# Variants of a minibinder against an LprI-like protein

The target is Lysozyme inhibitor LprI-like N-terminal domain-containing protein.

Target sequence: MKTAILTAAMVLAMPAFAFSQDKCYDDAKDQAALNECADAAFKKSDMKLNELYKQIEARLNDDADAKKLLIQAQRDWVKFRDAECSFQTAEAAGGSMMPMLVAQCMDSLAQARVKDFEGYLNCEEGDMSCPVPAAN

Starting binder sequence: ASALLKDIAREIFAQLERSAQEKGQEEDIEAARSMLANVDKMTDTELEEAIREAVYDMAQLRLM

The predicted pose of the binder on its target:
């Protein structure tokens, strides 16, 4: 089921963020205000992602090859995010709700990437699939 | 949930139903109808999540 994979994960992962969005959406008086609510949620997840990126980058300071791979992966991910959210929202193009739908899409992808980066920084000891070195 | 967000949700769920009907996707038709039937009972959080899901589903239907 295509929707169950993404929807179930987002619903379960977002209760705290959902409460913040409830207040913003509840207070919004027009489409522009709804768009701002979604944009603020994306900016929050994007800021968290950037903080985690810097932490991973710092752990790779002694491994120039791995740092180069990280940089390339994140550049490609940003391009993917923008292209994917343009694709997903194409039917809303030109409408006043499109900025809200795009921001919601980008926020969803950013939160998934945040979880990936959190995992990289907190791998279990002995995890051979971890791309980021442990503290020791 | 605000009446504005509910109106937007209804528009989006109706678009999903039409897209699903065009592609013969019964699960997506039923999901859209269920969401339409429940809009008035949903919180803003539930509506935002359902809107995001509907947009994703419509994008997947376009690939069919």
């Amino acid at each position: 089921m295509k929707t169950a994979i993404l929807t179930a994960a987002m619903v379960l992962a977002m209760p705290a963020f959902a409460f913040s969005q409830d207040k913003c959406y509840d207070d919004a008086k027009d489409q522009a205000a709804l768009n701002e609510c979604a944009d603020a949620a994306f900016k929050k997840s994007d800021m968290k992602l950037n903080e985690l990126y810097k932490q991973i980058e710092a752990r790779l300071n002694d491994d120039a090859d791995a740092k180069k791979l990280l940089i390339q992966a994140q550049r490609d991910w940003v391009k993917f995010r923008d292209a994917e959210c343009s694709f997903q929202t194409a039917e809303a193009a030109g409408g006043s709700m499109m900025p809200m739908l795009v921001a919601q899409c980008m926020d969803s992808l950013a939160q998934a990437r945040v979880k990936d980066f959190e995992g990289y920084l907190n791998c279990e000891e002995g995890d051979m699939s971890c791309p980021v070195p442990a503290a020791n | 949930a605000s009446a504005l967000l509910k109106d937007i949700a209804r528009e989006i769920f109706a678009q999903l139903e039409r897209s699903a009907q065009e592609k013969g996707q019964e699960e997506d038709i039923e999901a859209a109808r269920s969401m339409l039937a429940n809009v008035d009972k949903m919180t803003d959080t539930e509506l935002e999540e359902a809107i995001r899901e509907a947009v994703y589903d419509m994008a997947q239907l376009r690939l069919m």

All structures and outcomes here are computed rather than measured, with each effect judged by comparing predicted interfaces.

1. What does D57->R, a charge reversal in the binder's third helix, do to the starting design? It is predicted to be highly deleterious. D57 has no consistent contact with the target, and the variant cannot be placed on the target with confidence, so contacts do not explain the loss. The starting sequence remains the working design.

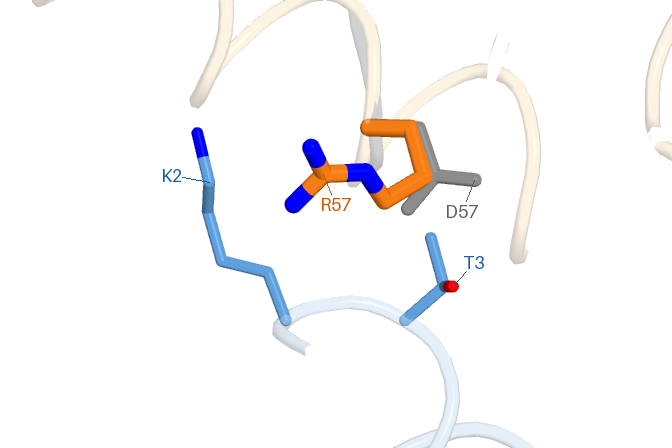
D57->R is overlaid on the earlier design's pose, with the old side chain in gray, the new one in orange and target K2 and T3 in blue. These views use one predicted model apiece and draw its polar contacts as dashes; the text goes by what most predictions agree on, which may be fewer bonds.

2. What happens when D44->G removes a side chain at the start of the third helix? The modelled interaction gets much stronger, and this variant becomes the working design. D44 lies against target Y25 and hydrogen-bonds to the backbone of target D26, but it also puts its negative charge near that of D26. Glycine only grazes target D22 and Y25. The binder shifts, its A1 and S2 gaining backbone hydrogen bonds to target D26 and Y25 respectively, while its I12 leaves target M97 and its E48 nears target D107. Relief of repulsion at D26 and the newly anchored N-terminus probably outweigh these costs.

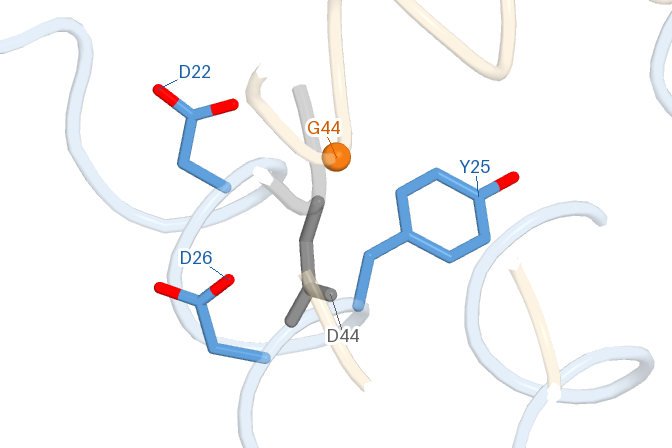
D44->G is shown with target D22, Y25 and D26.

3. How does E48->M, a turn further along the same helix, fare? The result is a large predicted loss, so E48 stays. Methionine keeps glutamate's contacts with target Y25 and Q104, adds target M100 and a backbone hydrogen bond to Q104, and removes the like charge near target D107. However, the binder moves: its I8, R52 and A59 lose contact with target M97, S108 and Q88 respectively, while its I12 reaches M97 and its D28 pairs with target K2. The harm may lie in this rearrangement more than in the local chemistry.

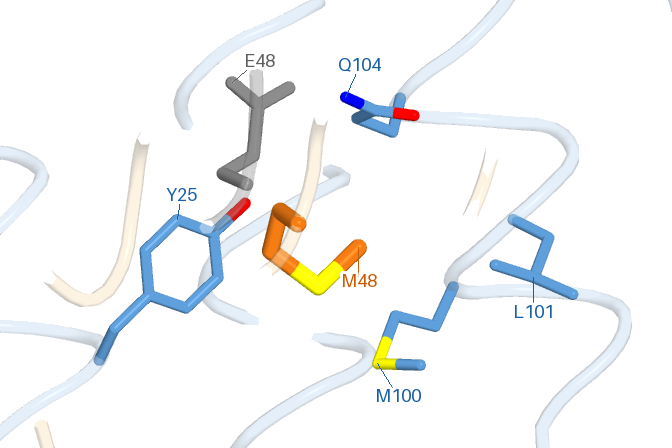
E48->M is shown with target Y25, M100, L101 and Q104.

4. What follows from making V55->Q and A59->P together in the third helix? The pair is predicted to be very damaging and is dropped. In the working design, V55 rests against target Q88 and L101, and A59 against Q88, whereas the variant has no reliable placement. Glutamine puts a polar group at a partly hydrophobic contact, and proline tends to break helices. Either could be responsible.

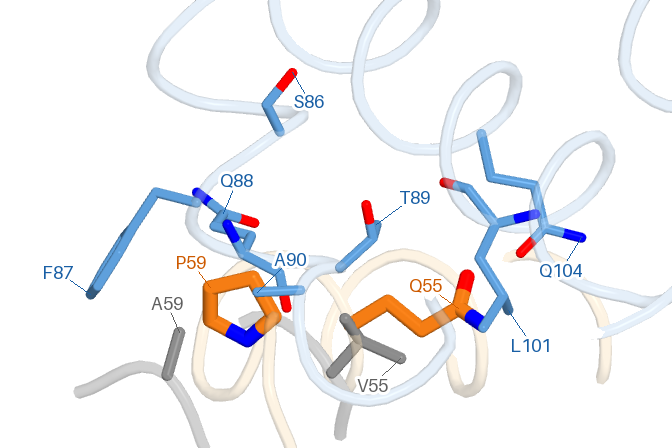
V55->Q and A59->P are overlaid on the earlier design's pose, near target F87, Q88 and L101.

5. Does L4->F, in the binder's first helix, change the prediction? It is predicted to be neutral, and L4 is retained. Leucine touches target D30 and L34, and the larger ring also reaches target K29 and Q31. Touching more residues does not by itself improve an interface.

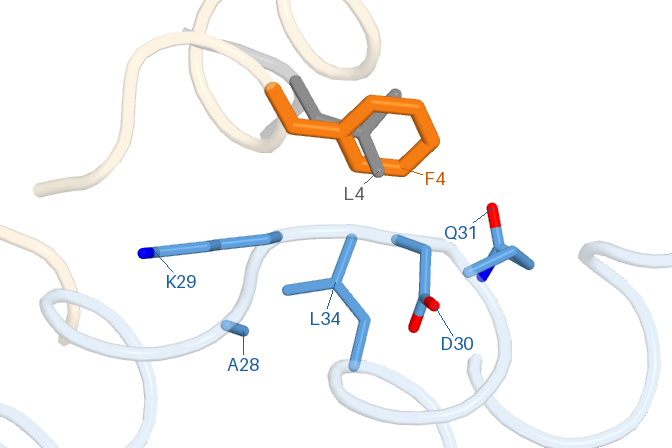
L4->F is shown with target K29, D30, Q31 and L34.

6. What if E48->M and D57->R are made together? The combination is predicted to be beneficial, and both enter the working design. M48 again meets target Y25, M100 and Q104, hydrogen-bonds to Q104 through its backbone, and removes the charge near target D107. Binder V55 loses target L101, and position 57 has no lasting target contact before or after. This variant differs from variant 3 only by R57, so the arginine matters here, although its contacts do not say why. Each replacement was harmful alone (D57->R with D44 still present), which shows how much an effect can depend on the surrounding sequence.

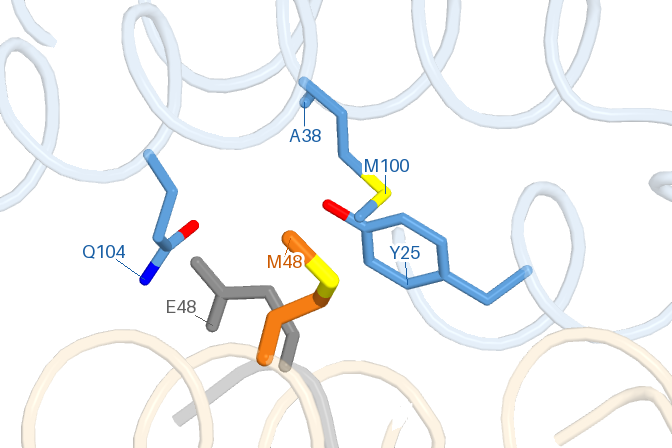
E48->M is shown with target Y25, A38, M100 and Q104.

7. What is the effect of R52->G, in the middle of the third helix? It brings a large predicted gain and is carried forward. Arginine hydrogen-bonds to target Q88 and lies along target Q104, C105 and S108, while glycine just brushes Q104. Binder M48 gives up its backbone hydrogen bond to Q104, but binder V55 regains target L101. A plausible reading is that the long, charged side chain, despite its contacts, keeps the helix from seating well.

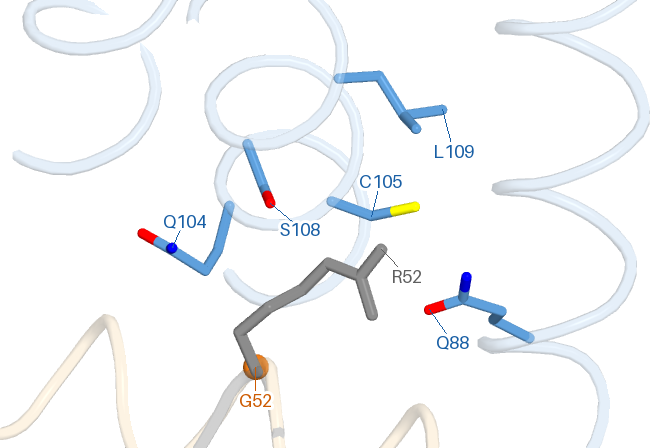
R52->G is shown with target Q88, Q104, C105 and S108.

8. How does the design respond to Y56->H in the third helix? The replacement is predicted to be tolerated, without a gain, so Y56 stays. Both rings lean on target Q88, and histidine adds a hydrogen bond to it. That bond may do little more than replace one that the same groups could make with water.

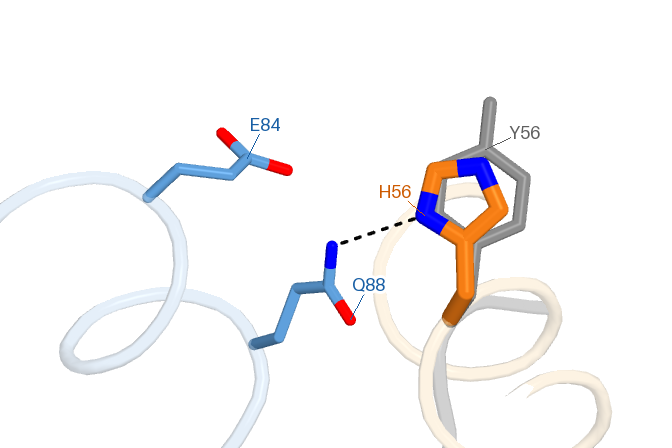
Y56->H is shown with target E84 and Q88.

9. What comes of shortening a first-helix side chain with I8->V? The modelled interaction is about as strong as before, and the working design keeps I8. Valine preserves isoleucine's contact with target M97, and binder S2 gains a hydrogen bond to the backbone of target Y25. Either branched hydrophobic residue seems sufficient beside the methionine.

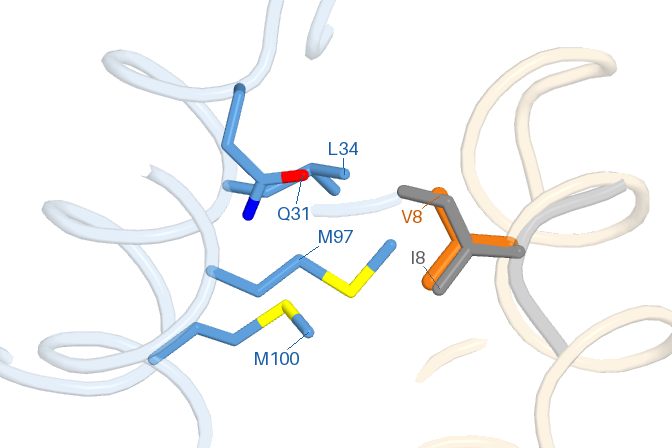
I8->V is shown with target Q31, L34, M97 and M100.

10. What do A3->Q in the first helix and Q60->A in the third do together? They are predicted to be harmless but offer no advantage, and neither is kept. Neither position engages the target consistently, before or after, which fits the result. Binder A59 loses its contact with target F87 at no evident net cost.

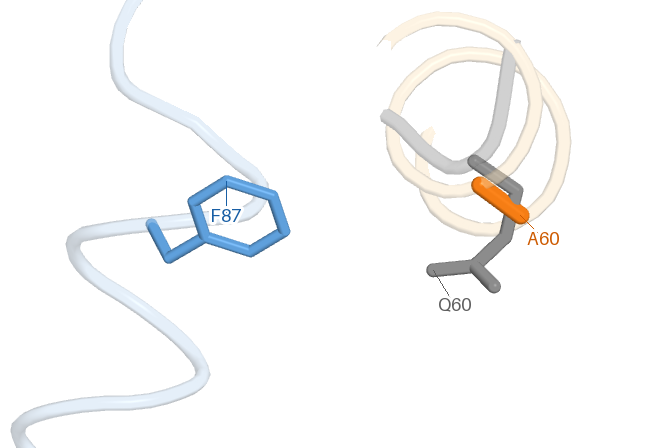
Q60->A is shown with target F87.

11. How does M48->N, a shorter and polar choice in the third helix, compare? The modelled interaction gets weaker, so M48 remains. Asparagine still touches target Y25 and Q104 and hydrogen-bonds to both, but it no longer reaches target M100. Elsewhere, binder T43 gains target D22 and binder A59 loses target F87. In this background, a flexible nonpolar chain extending to M100 appears to be worth more than the added hydrogen bonds.

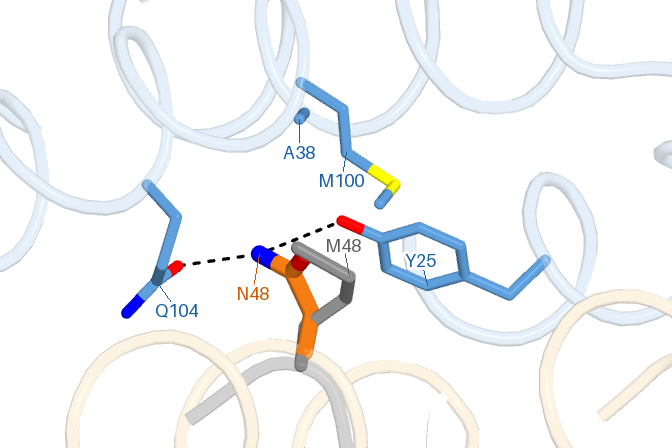
M48->N is shown with target Y25, A38, M100 and Q104.

12. What results from A1->G at the binder's N-terminus combined with M48->Y? This variant is predicted to be very harmful and is set aside. Tyrosine keeps target Y25 and Q104 but trades target M100 for A38, A41 and a hydrogen bond to D107, and binder T45 picks up target Q21. G1 only skims target Y25 and D26, lacking alanine's backbone hydrogen bond to D26, and binder S2 loses its bonds to the backbones of target Y25 and A28. The bulky ring and the loosened N-terminus are both plausible causes, and their shares cannot be separated.

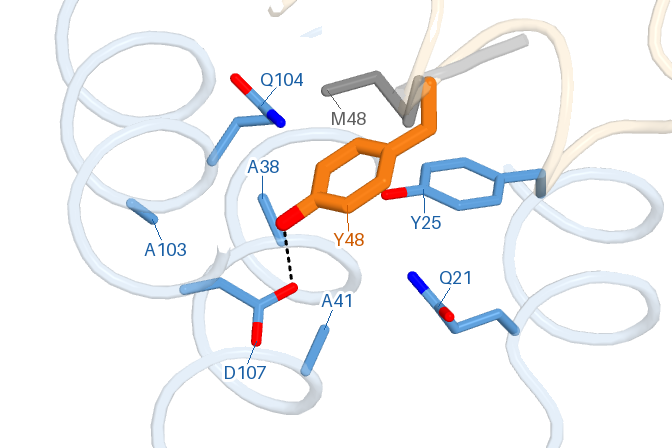
M48->Y is shown with target Y25, A38, A41, Q104 and D107.

13. What about leucines at the N-terminus and in the third helix, A1->L and V55->L? The outcome is a predicted loss, leaving the working design unchanged. L1 keeps the backbone hydrogen bond to target D26 and adds contact with target Y25, while L55 holds target L101 but loses target Q88. Binder S2 and R62 also lose hydrogen bonds to the backbones of Y25 and Q88 respectively. Extra bulk may disturb the neighbours at either site, but neither replacement is tested alone.

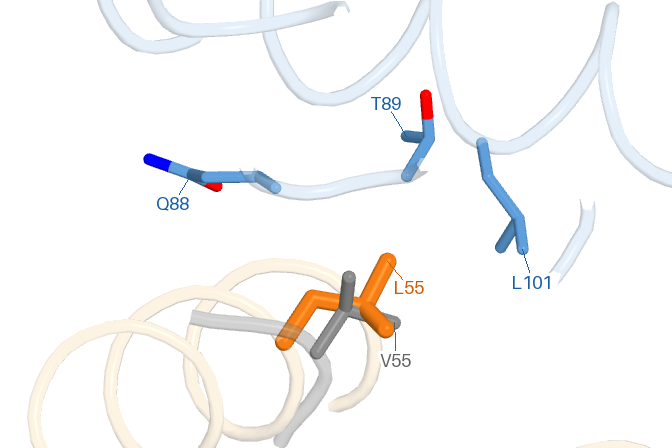
V55->L is shown with target Q88, T89 and L101.

14. Does it matter if Y56->K exchanges a third-helix ring for a charged chain? The change is predicted to be neutral and is not adopted. Lysine lies against target Q88 as tyrosine does, which suggests that this contact does not require an aromatic residue.

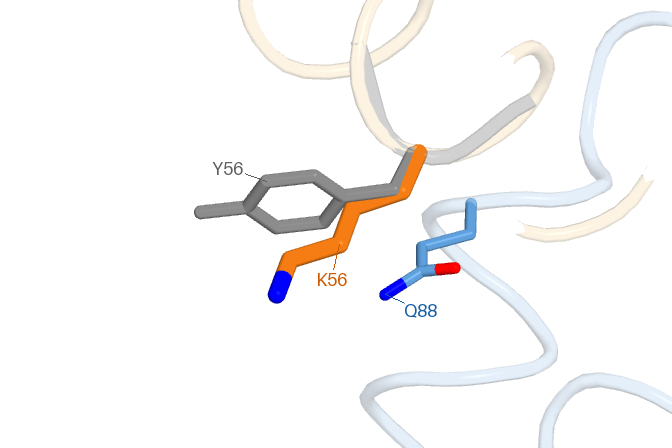
Y56->K is shown with target Q88.

15. What does L5->R do in the first helix? The modelled interaction gets much weaker, and L5 is retained. Leucine sits against target Y25 and L34. Arginine keeps Y25 and forms a salt bridge with target D26, but gives up L34. Binder A1 now touches target A28, yet the hydrogen bonds from binder A1 and S2 to target D26, Y25 and A28 disappear. The salt bridge apparently cannot repay the loss of a hydrophobic contact and the N-terminal anchoring.

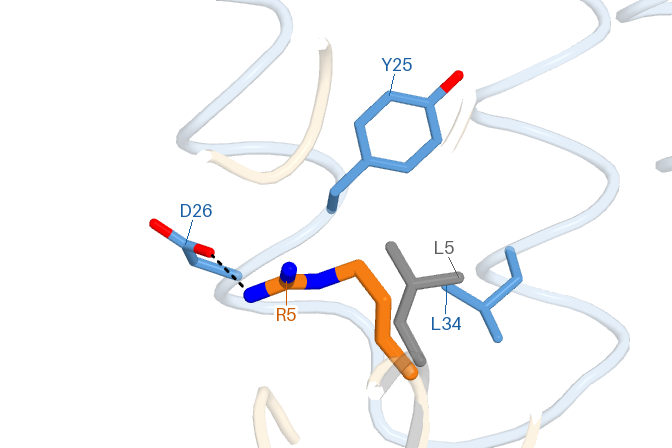
L5->R is shown with target Y25, D26 and L34.

16. How do Y56->R and L63->S, in the later part of the third helix, fare together? They are predicted to be tolerated, with no benefit, and are not carried forward. Arginine maintains the contact with target Q88. Serine gives up leucine's contact with target F87, and binder R62 loses its hydrogen bond to the F87 backbone. These contacts seem dispensable, unless one replacement is offsetting the other.

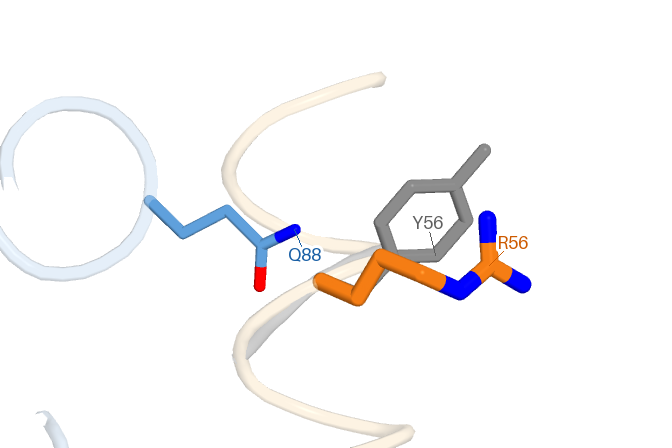
Y56->R is shown with target Q88.

17. What happens with T43->H, in the loop leading into the third helix? There is neither a predicted gain nor a loss, so T43 stays. Threonine scarcely reaches target D22, whereas histidine contacts target D22 and D26 and hydrogen-bonds to D26. Binder A1 and S2 lose the same hydrogen bonds as in variant 15, but here the backbones of binder S2 and G44 form new ones to D26. One network seems to substitute for the other.

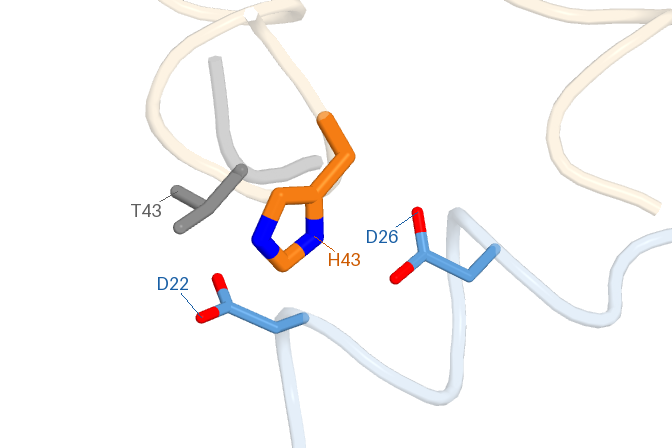
T43->H is shown with target D22 and D26.

18. What is the effect of a smaller side chain in the first helix, L4->V? It is predicted to be neutral, and the working design keeps L4. Valine holds target D30 and exchanges target L34 for K29. Taken with the phenylalanine variant, this suggests that the position accepts hydrophobic residues of quite different sizes.

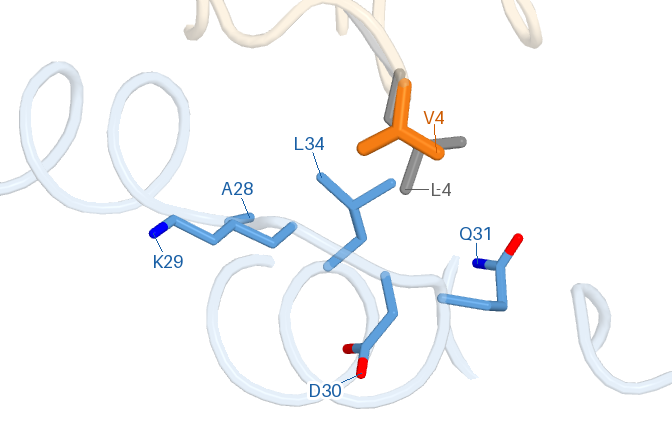
L4->V is shown with target K29, D30, Q31 and L34.

The best design overall is variant 7, which carries D44->G, E48->M, R52->G and D57->R. Its modelled interaction is much stronger than that of the starting design, and its interface is predicted with confidence.

Final binder sequence: ASALLKDIAREIFAQLERSAQEKGQEEDIEAARSMLANVDKMTGTELMEAIGEAVYRMAQLRLM

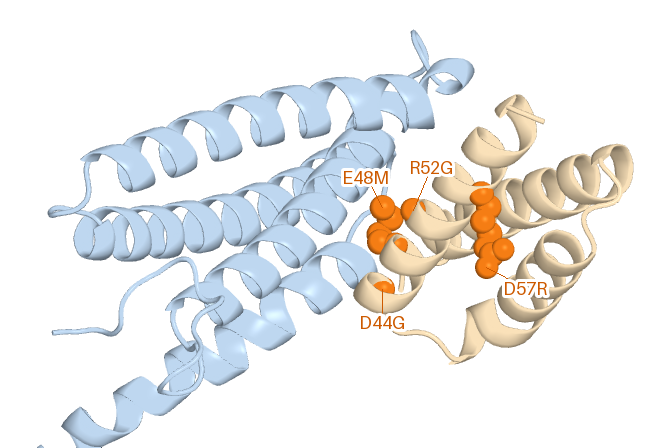
The whole final complex is shown with the target in pale blue, the binder in pale orange and the side chains that differ from the start as orange spheres.

What does this target want from a binder? Around target Y25 and L34, the predictions favor a hydrophobic residue at binder position 5, with nearby hydrogen bonds to the target's Y25 to A28 stretch, supplied here by binder A1 and S2. Nonpolar side chains also cover target M97, M100 and L101, through binder I8, M48 and V55 respectively. The preference for methionine at 48 is conditional, since it appears only alongside binder R57. Further along, binder A59 meets target F87 and Q88 and binder R62 forms a salt bridge with target E91, while at the helix's other end binder T45 hydrogen-bonds to target D22. None of these last three is tested alone.

The clearest predicted gains come from glycine in place of charged side chains at binder positions 44 and 52. Positions 4, 8, 43 and 56 accept the alternatives tried, as do 3, 60 and 63 within paired replacements. The predictions disfavor aspartate at 44 beside target D26, arginine at 5 or 52, and asparagine in place of M48. They also disfavor the pairs G1 with Y48, L1 with L55, and Q55 with P59. Overall, they favor side chains that appear to let the helices seat well, and an added hydrogen bond or salt bridge is no guarantee of a predicted gain.